The target is the ribosome maturation factor RimM from Candidatus Berkiella cookevillensis, possibly only one domain of it. RimM proteins help assemble the small ribosomal subunit. The binder is a 65-residue minibinder. Every structure and every binding label below was computed, the labels from interface scores on predicted structures; nothing was measured.

Target sequence: MKLNSPEMPAMMHSSQRATEDKSYVIIGRLGRSYGLEGWQHVQSFTHPIENIFEYKRWFILQRNEWQPMTVEHSKMHGKSWIVHLSGILQKEQAALLSNKPIAVLRSELPAPSEGEFYWSDLEGLAVVTKEGVALGTIDYLYENTGLDIMVIKDKAKERHVPFIWQETVVGVDLQSRLVTLDWDFDIN

Starting binder: MRLDENGKLIAEVKIPTKDGILEFNVYVTKNGFAILEMINVNEELFRKYLKEIKEATKKAIKEAQ

In silico complex, binder last:
């Protein structure tokens, strides 16, 4: 089971500099105006590229502030996308937005699929084995060859456990903040 | 990720399978916990060969004791 956080759009690391609270995630950039009626090109950083249009409200960075903009229409044009933003009626208005970053709120990111969890939602959760043995809490995660590895700490004790839904991780309860493992690689 | 600072390398494990030779390193922490560092084992291979990986890891730990 893959967490979406490390595989979020590649521009995420460069975009968070626009706000100190890290509540915005950059997902693209506006391009040149297209036509006379307020359309403009979009450079999407999402994977796949068209996922940027699953968000109907974008935030555009203007004068160091994220300003909300509603997406009215989008259209494939050649090998790129163009967009019509609400209130942008003329070429000159669209041109003022050229090269501006496009963001969404972190809270608006897609809900993970069954068995997938954001790393940030797993950090801090208590960990027990299916036999009820407490192992500590998840301190952080890292990736190794496409596997997500949980670092679970209990005071000075540290375990590194692959996060594999329904194999090594048999339960995650975000409400009670508990992860249940099927893992028995302890030497003692 | 700095596995050599978190534990001691005790084995370089290779498991022949019909999908190739699975390779991973086994480290053991000071508290006696195994850490697996995958060389070429992704999630799909880990799921498919979990039993073999567990058995080879336990054997490697036993032999290092």
């Amino acid at each position: 089971m893959k967490l979406n956080s490390p595989e979020m759009p590649a521009m995420m690391h460069s975009s968070q500099r626009a706000t100190e609270d890290k509540s915005y995630v950059i997902i693209g950039r506006l391009g040149r105006s297209y036509g006379l009626e307020g359309w403009q090109h979009v450079q999407s950083f999402t994977h796949p590229i068209e996922n940027i249009f699953e968000y109907k409200r974008w935030f555009i960075l203007q004068r160091n502030e994220w300003q909300p903009m509603t997406v009215e229409h989008s259209k494939m044009h050649g090998k790129s996308w163009i967009v019509h933003l609400s209130g942008i009626l003329q070429k000159e208005q669209a041109a003022l937005l050229s090269n501006k970053p496009i963001a969404v709120l972190r809270s608006e990111l897609p809900a993970p699929s069954e068995g997938e969890f954001y790393w940030s939602d797993l950090e801090g959760l208590a960990v027990v084995t299916k036999e009820g043995v407490a192992l500590g809490t998840i301190d952080y995660l890292y990736e190794n060859t496409g596997l997500d590895i949980m670092v679970i700490k209990d005071k000075a004790k540290e375990r590194h456990v692959p996060f594999i839904w329904q194999e090594t991780v048999v339960g995650v309860d975000l409400q009670s903040r508990l992860v249940t493992l099927d893992w028995d690689f302890d030497i003692n | 990720m700095r596995l050599d600072e978190n534990g001691k390398l005790i084995a370089e494990v290779k498991i022949p399978t019909k999908d190739g030779i699975l390779e991973f390193n086994v480290y053991v922490t000071k508290n006696g916990f195994a850490i697996l560092e995958m060389i070429n084992v992704n999630e799909e291979l880990f799921r498919k060969y979990l039993k073999e990986i567990k058995e080879a890891t336990k054997k490697a730990i036993k032999e290092a004791q």

The site on the target combines strands (around Tyr142 to Leu147 and Glu158 to Pro162) with loops (around Ala156, Ile164 to Thr168 and Trp183 to Asn188). It offers greasy surface at Leu147, Pro162, Ile164, Trp183, Phe185 and Ile187, positive charge at Lys157 and Arg159, and negative charge at Asp184 and Asp186. The starting binder covered it with strand 3 (roughly Gly32 to Met38), the loops on either side, and one face of helix 1, where Phe46 sat among Leu147, Pro162, Ile164 and Trp183. Each variant below is compared with the reference, meaning the best design up to that point.

## D4F/N31E

This variant is predicted to bind better than the starting design, and it became the reference. Both substitutions were in loops. Residue 4 had no steady target contact before or after. Residue 31 rested on the target's Lys157 as Asn and still did as Glu, while its backbone gained a hydrogen bond to Asn188. A negative side chain beside a lysine is a plausible reason for the gain, though D4F was not tested separately.

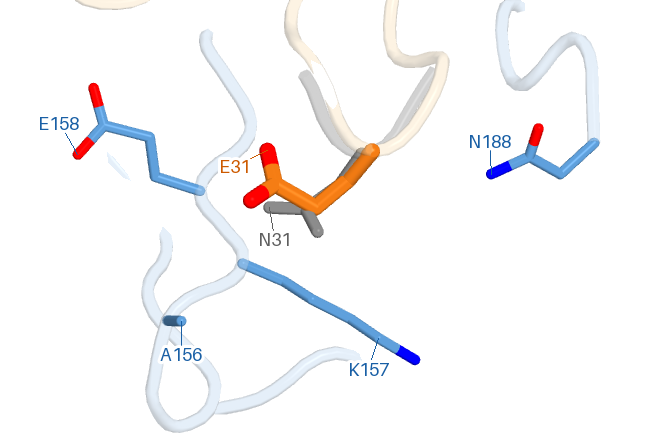
N31E, with the old side chain gray, the new one orange and the target's Ala156, Lys157, Glu158 and Asn188 blue. Here and below, any dashes link polar atoms that lie close in one sampled model; the text follows the consensus of the predictions, so the two can differ.

## I35S/V41S

Together these substitutions are predicted to be severely damaging, so the reference stayed as it was. Ile35, on strand 3, had packed against the target's His160, and Val41, in the loop before helix 1, had made a backbone hydrogen bond to Thr145. The variant gave no trustworthy pose, so its new contacts can't be read. Both changes swapped a greasy side chain for a small polar one, which probably weakened the packing.

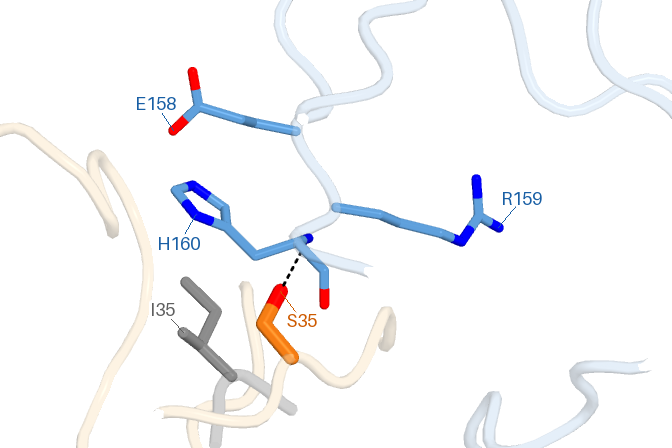
I35S beside the target's Glu158, Arg159 and His160.

## L3H/G32V

Predicted affinity was far lower here, and the reference was kept. The binder's Leu3, in a loop, had packed on His160 of the target. Gly32, on strand 3, had paired backbone to backbone with Ile187. No dependable placement came out for the variant. Valine is bulkier than glycine and may have crowded that close pairing, but L3H could equally be to blame.

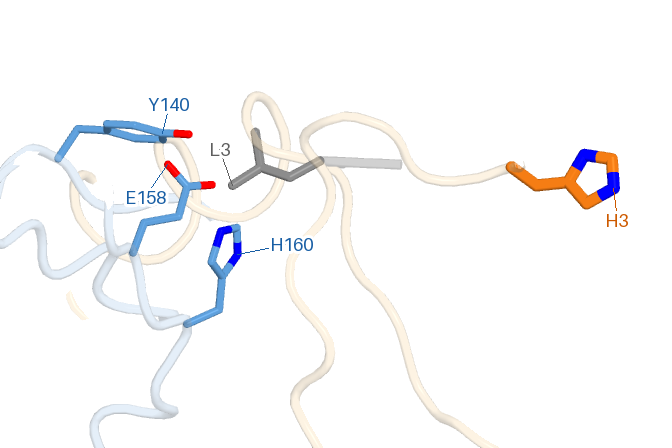
L3H laid onto the earlier design's pose, beside the target's Tyr140, Glu158 and His160.

## F46L/R47I

Much worse predicted binding followed from this helix 1 pair, which was not carried forward. Phe46 had filled the greasy patch formed by the target's Leu147, Pro162, Ile164 and Trp183. Next to it, Arg47 had packed on Ile164 and used its side chain to hydrogen bond to the backbone of Trp165. The variant's pose was too uncertain to interpret. Isoleucine cannot make a side-chain hydrogen bond, and leucine is not aromatic, so either loss could have contributed.

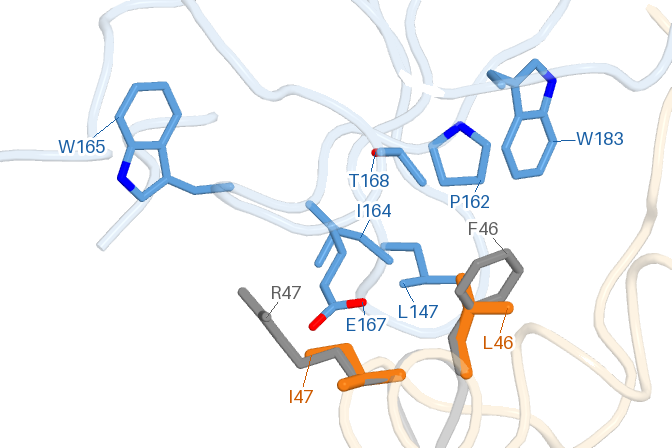
F46L and R47I among the target's Leu147, Pro162, Ile164, Trp165, Glu167, Thr168 and Trp183.

## F33A/E43L

This variant is predicted to be heavily damaging, and the reference did not change. Phe33, on strand 3, had lain across the target's Lys157, Arg159 and Asp186; Glu43, on helix 1, had touched Leu147 and Ile164. The model could not place the variant with confidence. Alanine leaves much less surface than phenylalanine at position 33, a likely cost, but the test doesn't separate it from E43L.

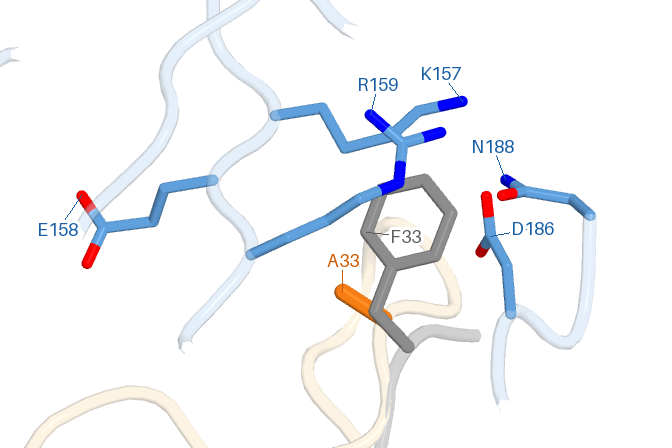
F33A near the target's Lys157, Glu158, Arg159, Asp186 and Asn188.

## R2F/E37Y

Predicted affinity was higher with this pair, which became the new reference. Phe2, in the N-terminal loop, made no steady target contact, and neither had Arg2. On strand 3, Glu37 had only grazed the target's Asn144, whereas Tyr37 packed on it, and neighboring Met38 did too. Contacts from Met1 to Tyr142 and from Val28 to Ile187 were lost. Tyrosine's larger, aromatic side chain probably covers Asn144 better, though R2F may have helped in some way the contacts don't show.

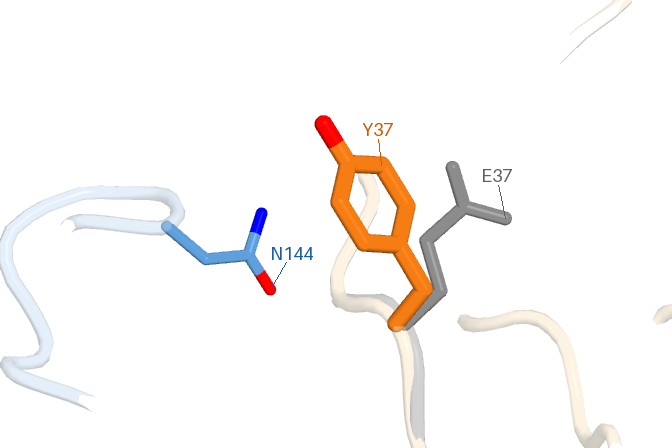
E37Y beside the target's Asn144.

## F4H/V41G

The reference is predicted to bind better than this variant, so it stayed in place. Residue 4 still had no steady target contact. At position 41, the backbone hydrogen bond to the target's Thr145 disappeared, leaving only a glancing touch. Leu36 also came away from Phe185, and Glu43 from Ile164, while Lys58 picked up Phe185. Glycine has no side chain to help hold the loop, which may be why the hydrogen bond was lost.

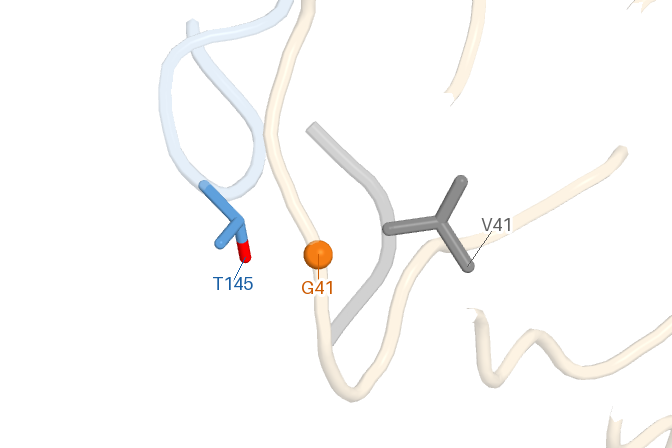
V41G beside the target's Thr145.

## F4D/Y37E

This variant put the starting residues back at both positions, and it is predicted to bind worse than the reference, which was retained. Glu37 fell back to brushing the target's Asn144, and Met38 lost its packing there. On helix 1, Leu50 let go of Phe185 and Lys54 lost its salt bridge with Asp184. The smaller contact at Asn144 fits what was seen when Tyr37 came in, but F4D changed as well, so the blame can't be assigned.

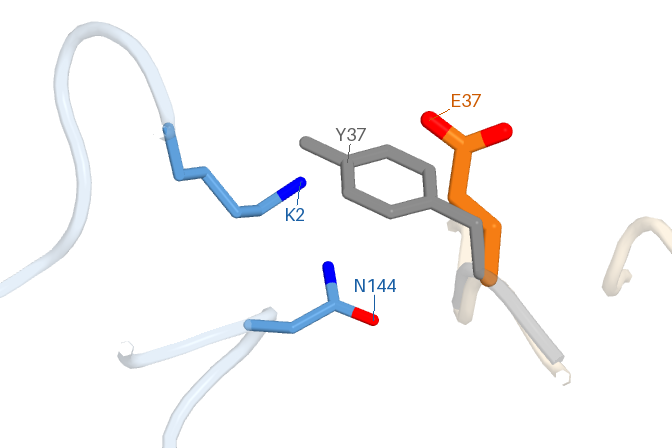
Y37E with the target's Lys2 and Asn144.

## N42D/E43K

These substitutions are predicted to be tolerated: binding came out about the same, and the reference was left unchanged. Asp42, like Asn42 before it, barely reached the target's Thr145 and Leu147. Lys43 packed on Leu147 and Ile164 just as Glu43 had, even with its charge reversed. Met38 lost its packing on Asn144, and Arg47 its packing on Ile164. The sign of the charge at position 43 therefore seems to matter little.

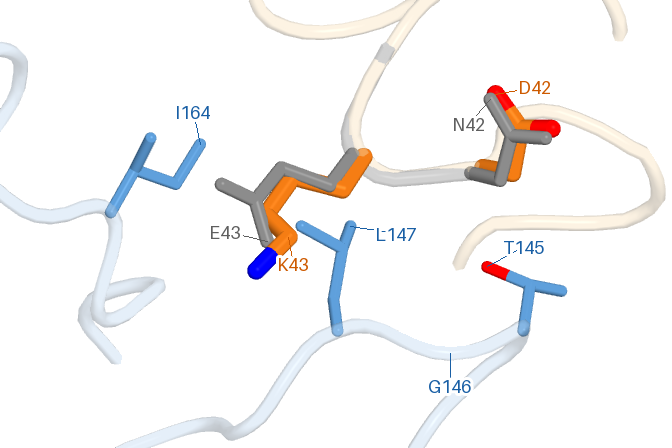
N42D and E43K near the target's Thr145, Gly146, Leu147 and Ile164.

## A34Y/M38L

Predicted affinity dropped sharply, and the reference held. Both residues are on strand 3. Ala34 had lightly touched the target's Phe185 and Ile187, but Tyr34 made no steady contact. Leu38 kept everything Met38 had: the backbone hydrogen bond to Asn144 and packing on Asn144 and Thr145. The whole pose shifted, and Glu31 and Ile61 lost their contacts with Lys157 and Ile187. Tyrosine's bulk in place of a small alanine is a reasonable suspect.

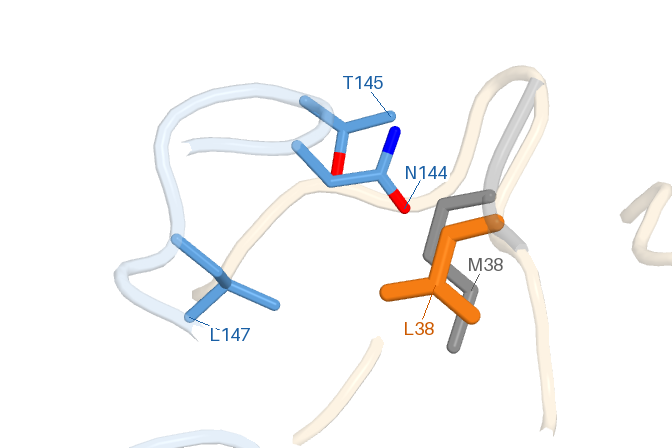
M38L beside the target's Asn144, Thr145 and Leu147.

## F4D/M38N

This pair is predicted to be strongly damaging and was not adopted. Phe4 had no steady target contact to lose. Met38 had packed on the target's Asn144 and Thr145 and hydrogen bonded to Asn144 through its backbone. The variant did not yield a reliable pose. Asparagine is shorter and polar, so it probably packs less well there, though F4D was part of the same test.

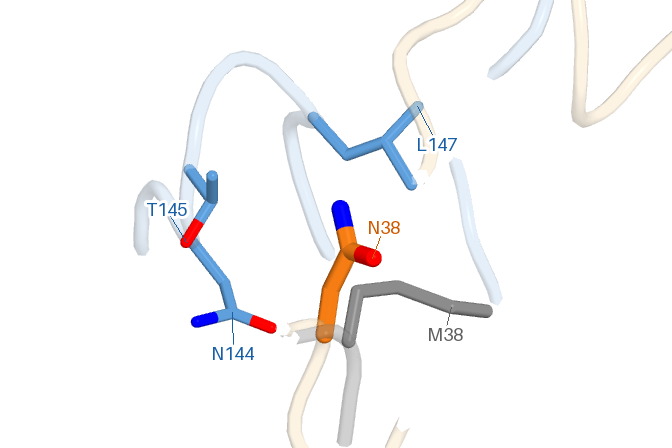
M38N beside the target's Asn144, Thr145 and Leu147.

## E31G/E43N

Binding is predicted to be far worse for this variant, and the reference remained. Gly31 lost the loop's contact with the target's Lys157. On helix 1, Asn43 still packed on Leu147 but no longer on Ile164. Farther along the helix, Leu50 and Thr57 both came off Phe185. Each new side chain is smaller than the glutamate it replaced, which fits the thinner contact at both places.

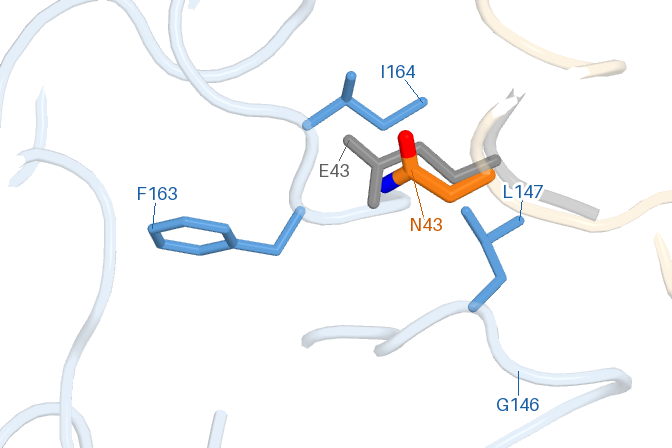
E43N near the target's Gly146, Leu147, Phe163 and Ile164.

## F33R/M38L

Here too the substitutions are predicted to be very damaging, and the reference was not replaced. Arg33 sat close to two target residues of like charge, Lys157 and Arg159, and packed only on Arg159, whereas Phe33 had covered both plus Asp186. Leu38 again kept Met38's contacts. Ile53 gained Phe185, and Ile61 lost Ile187. Charge repulsion at position 33 is the likeliest reason.

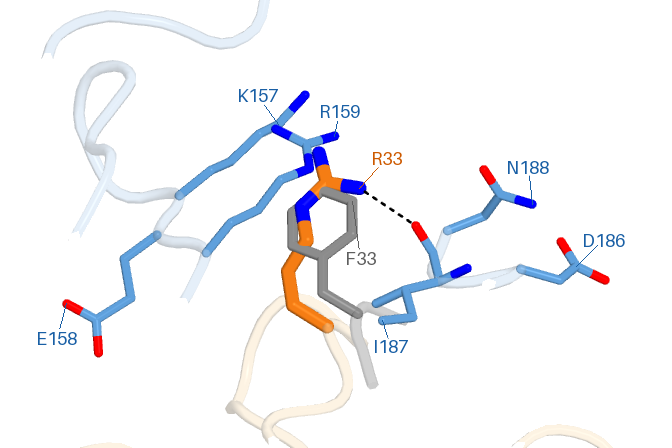
F33R near the target's Lys157, Glu158, Arg159, Asp186, Ile187 and Asn188.

## F46Y/K54I

Predicted affinity was much lower for this helix 1 variant, so the reference stood. Phe46 had packed on the target's Pro162, Ile164 and Trp183, and Lys54 had combined a salt bridge to Asp184 with packing on Phe185. No pose could be trusted for the variant. Isoleucine carries no charge, so K54I rules out that salt bridge; F46Y, which adds a polar hydroxyl in a greasy pocket, may also have hurt.

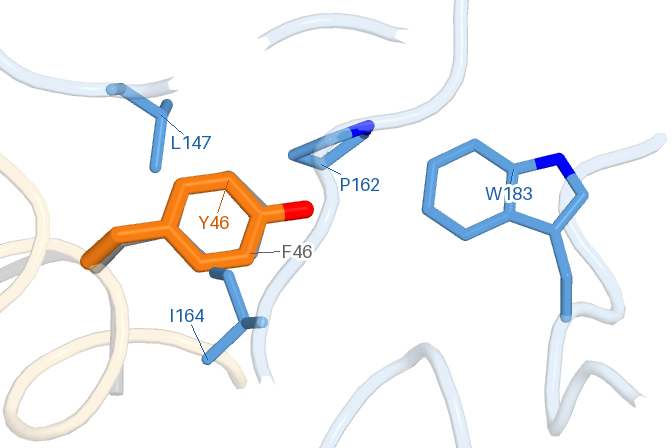
F46Y among the target's Leu147, Pro162, Ile164 and Trp183.

## F4Y/E31Q

This variant is predicted to bind worse, and the reference carried on. Tyr4 made no steady target contact, like Phe4. Gln31 actually touched more than Glu31 had, packing on the target's Ala156 and Lys157 with a backbone hydrogen bond to Asn188. The contacts thus don't explain the drop. Losing the negative charge beside Lys157 is one possibility.

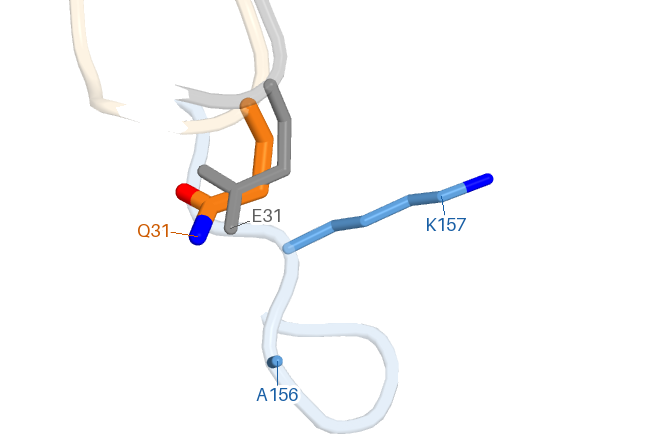
E31Q beside the target's Ala156 and Lys157.

## F33Y/N40F

The pair is predicted to be damaging, though not drastically, and the reference was kept. Tyr33 packed on the same three target residues as Phe33: Lys157, Arg159 and Asp186. In the loop after strand 3, Asn40 had just touched Thr145, and Phe40 lost even that. Ile53 gained a contact with Phe185. These small changes do not account clearly for the result.

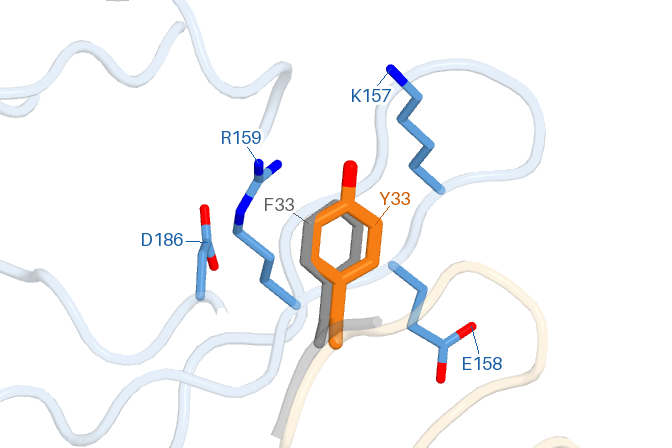
F33Y near the target's Lys157, Glu158, Arg159 and Asp186.

## F4D/F33R

Predicted binding was far worse, and the reference again stayed put. Asp4 had no steady target contact. Arg33 still packed on the target's Lys157 and Arg159 but lost Asp186, and Met38 lost its packing on Asn144. As in the earlier variant with F33R, a positive side chain faced two positive residues, so repulsion is again the probable reason.

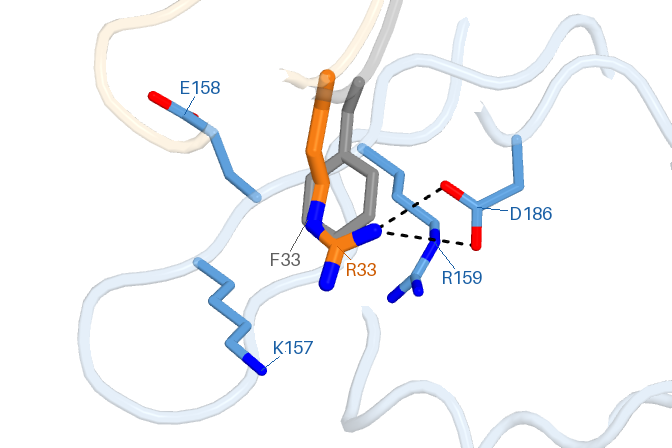
F33R near the target's Lys157, Glu158, Arg159 and Asp186.

## G7A/F33V

This variant is predicted to be advantageous, and it replaced the reference. Residue 7, on strand 1, had no steady target contact as Gly or as Ala. Val33 kept its packing on the target's Lys157 and Arg159 but gave up Asp186, and Leu50 lost Phe185. With fewer contacts than before, the interface doesn't explain the gain. It does suggest that a smaller greasy side chain is enough at position 33.

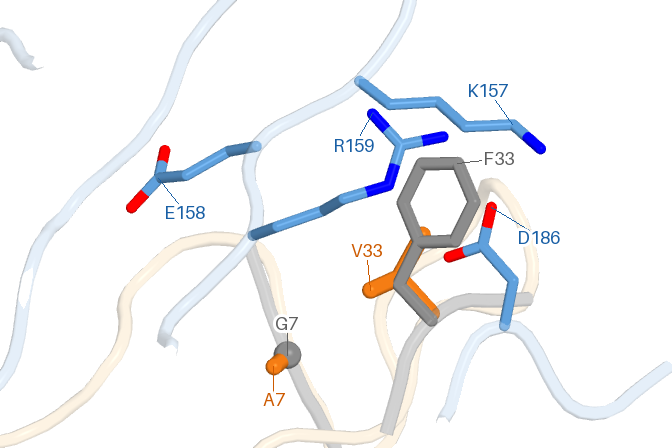
G7A and F33V, with the target's Lys157, Glu158, Arg159 and Asp186.

## The final design

That last variant was the best overall, predicted to bind far better than the starting design, with a confidently predicted interface. It carries R2F, D4F, G7A, N31E, F33V and E37Y.

Final binder: MFLFENAKLIAEVKIPTKDGILEFNVYVTKEGVAILYMINVNEELFRKYLKEIKEATKKAIKEAQ

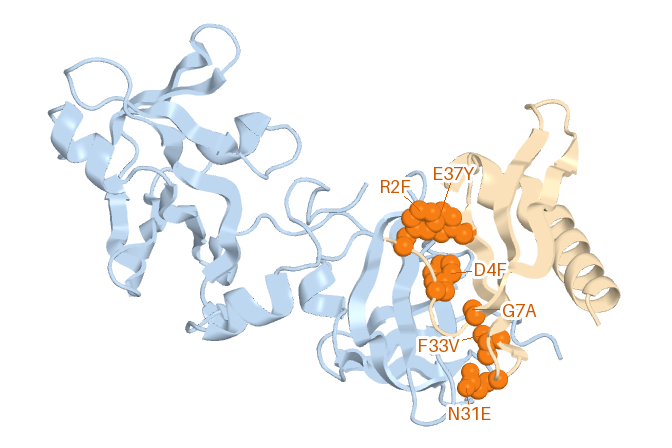
The whole final complex, with the target pale blue, the binder pale orange, and the side chains that differ from the start as orange spheres.

## What this target wants from a binder

The predictions favor a greasy anchor on helix 1. Phe46 packed on the target's Pro162, Ile164 and Trp183, and neither Leu nor Tyr did well there, though each was tested with a second substitution. Beside it, Arg47 reached the backbone of Trp165, and Lys54 paired with Asp184 while packing on Phe185. Replacing either with isoleucine coincided with a large predicted loss, again in paired tests. Position 43 was more forgiving: Glu and Lys were equivalent, while Asn and Leu appeared only in variants that fared far worse.

On strand 3, position 33 faces Lys157 and Arg159 and favors an uncharged, greasy side chain. Val was in the best design, and Arg was in two variants with large predicted losses, so positive charge is best avoided there. Tyr37 suited Asn144 better than Glu in both comparisons, each with a partner change. Ile35 on His160, Gly32 pairing with Ile187, and Met38 by Asn144 and Thr145 are best left alone: every variant that changed them was far worse, though none changed them singly.

In the loops, Glu31 is favored beside Lys157, with Gln and Gly both in weaker variants. Val41 is worth keeping for its backbone hydrogen bond to Thr145. Phe4 is favored more tentatively: it packed on His160 in the final model, but its replacements were never tested alone.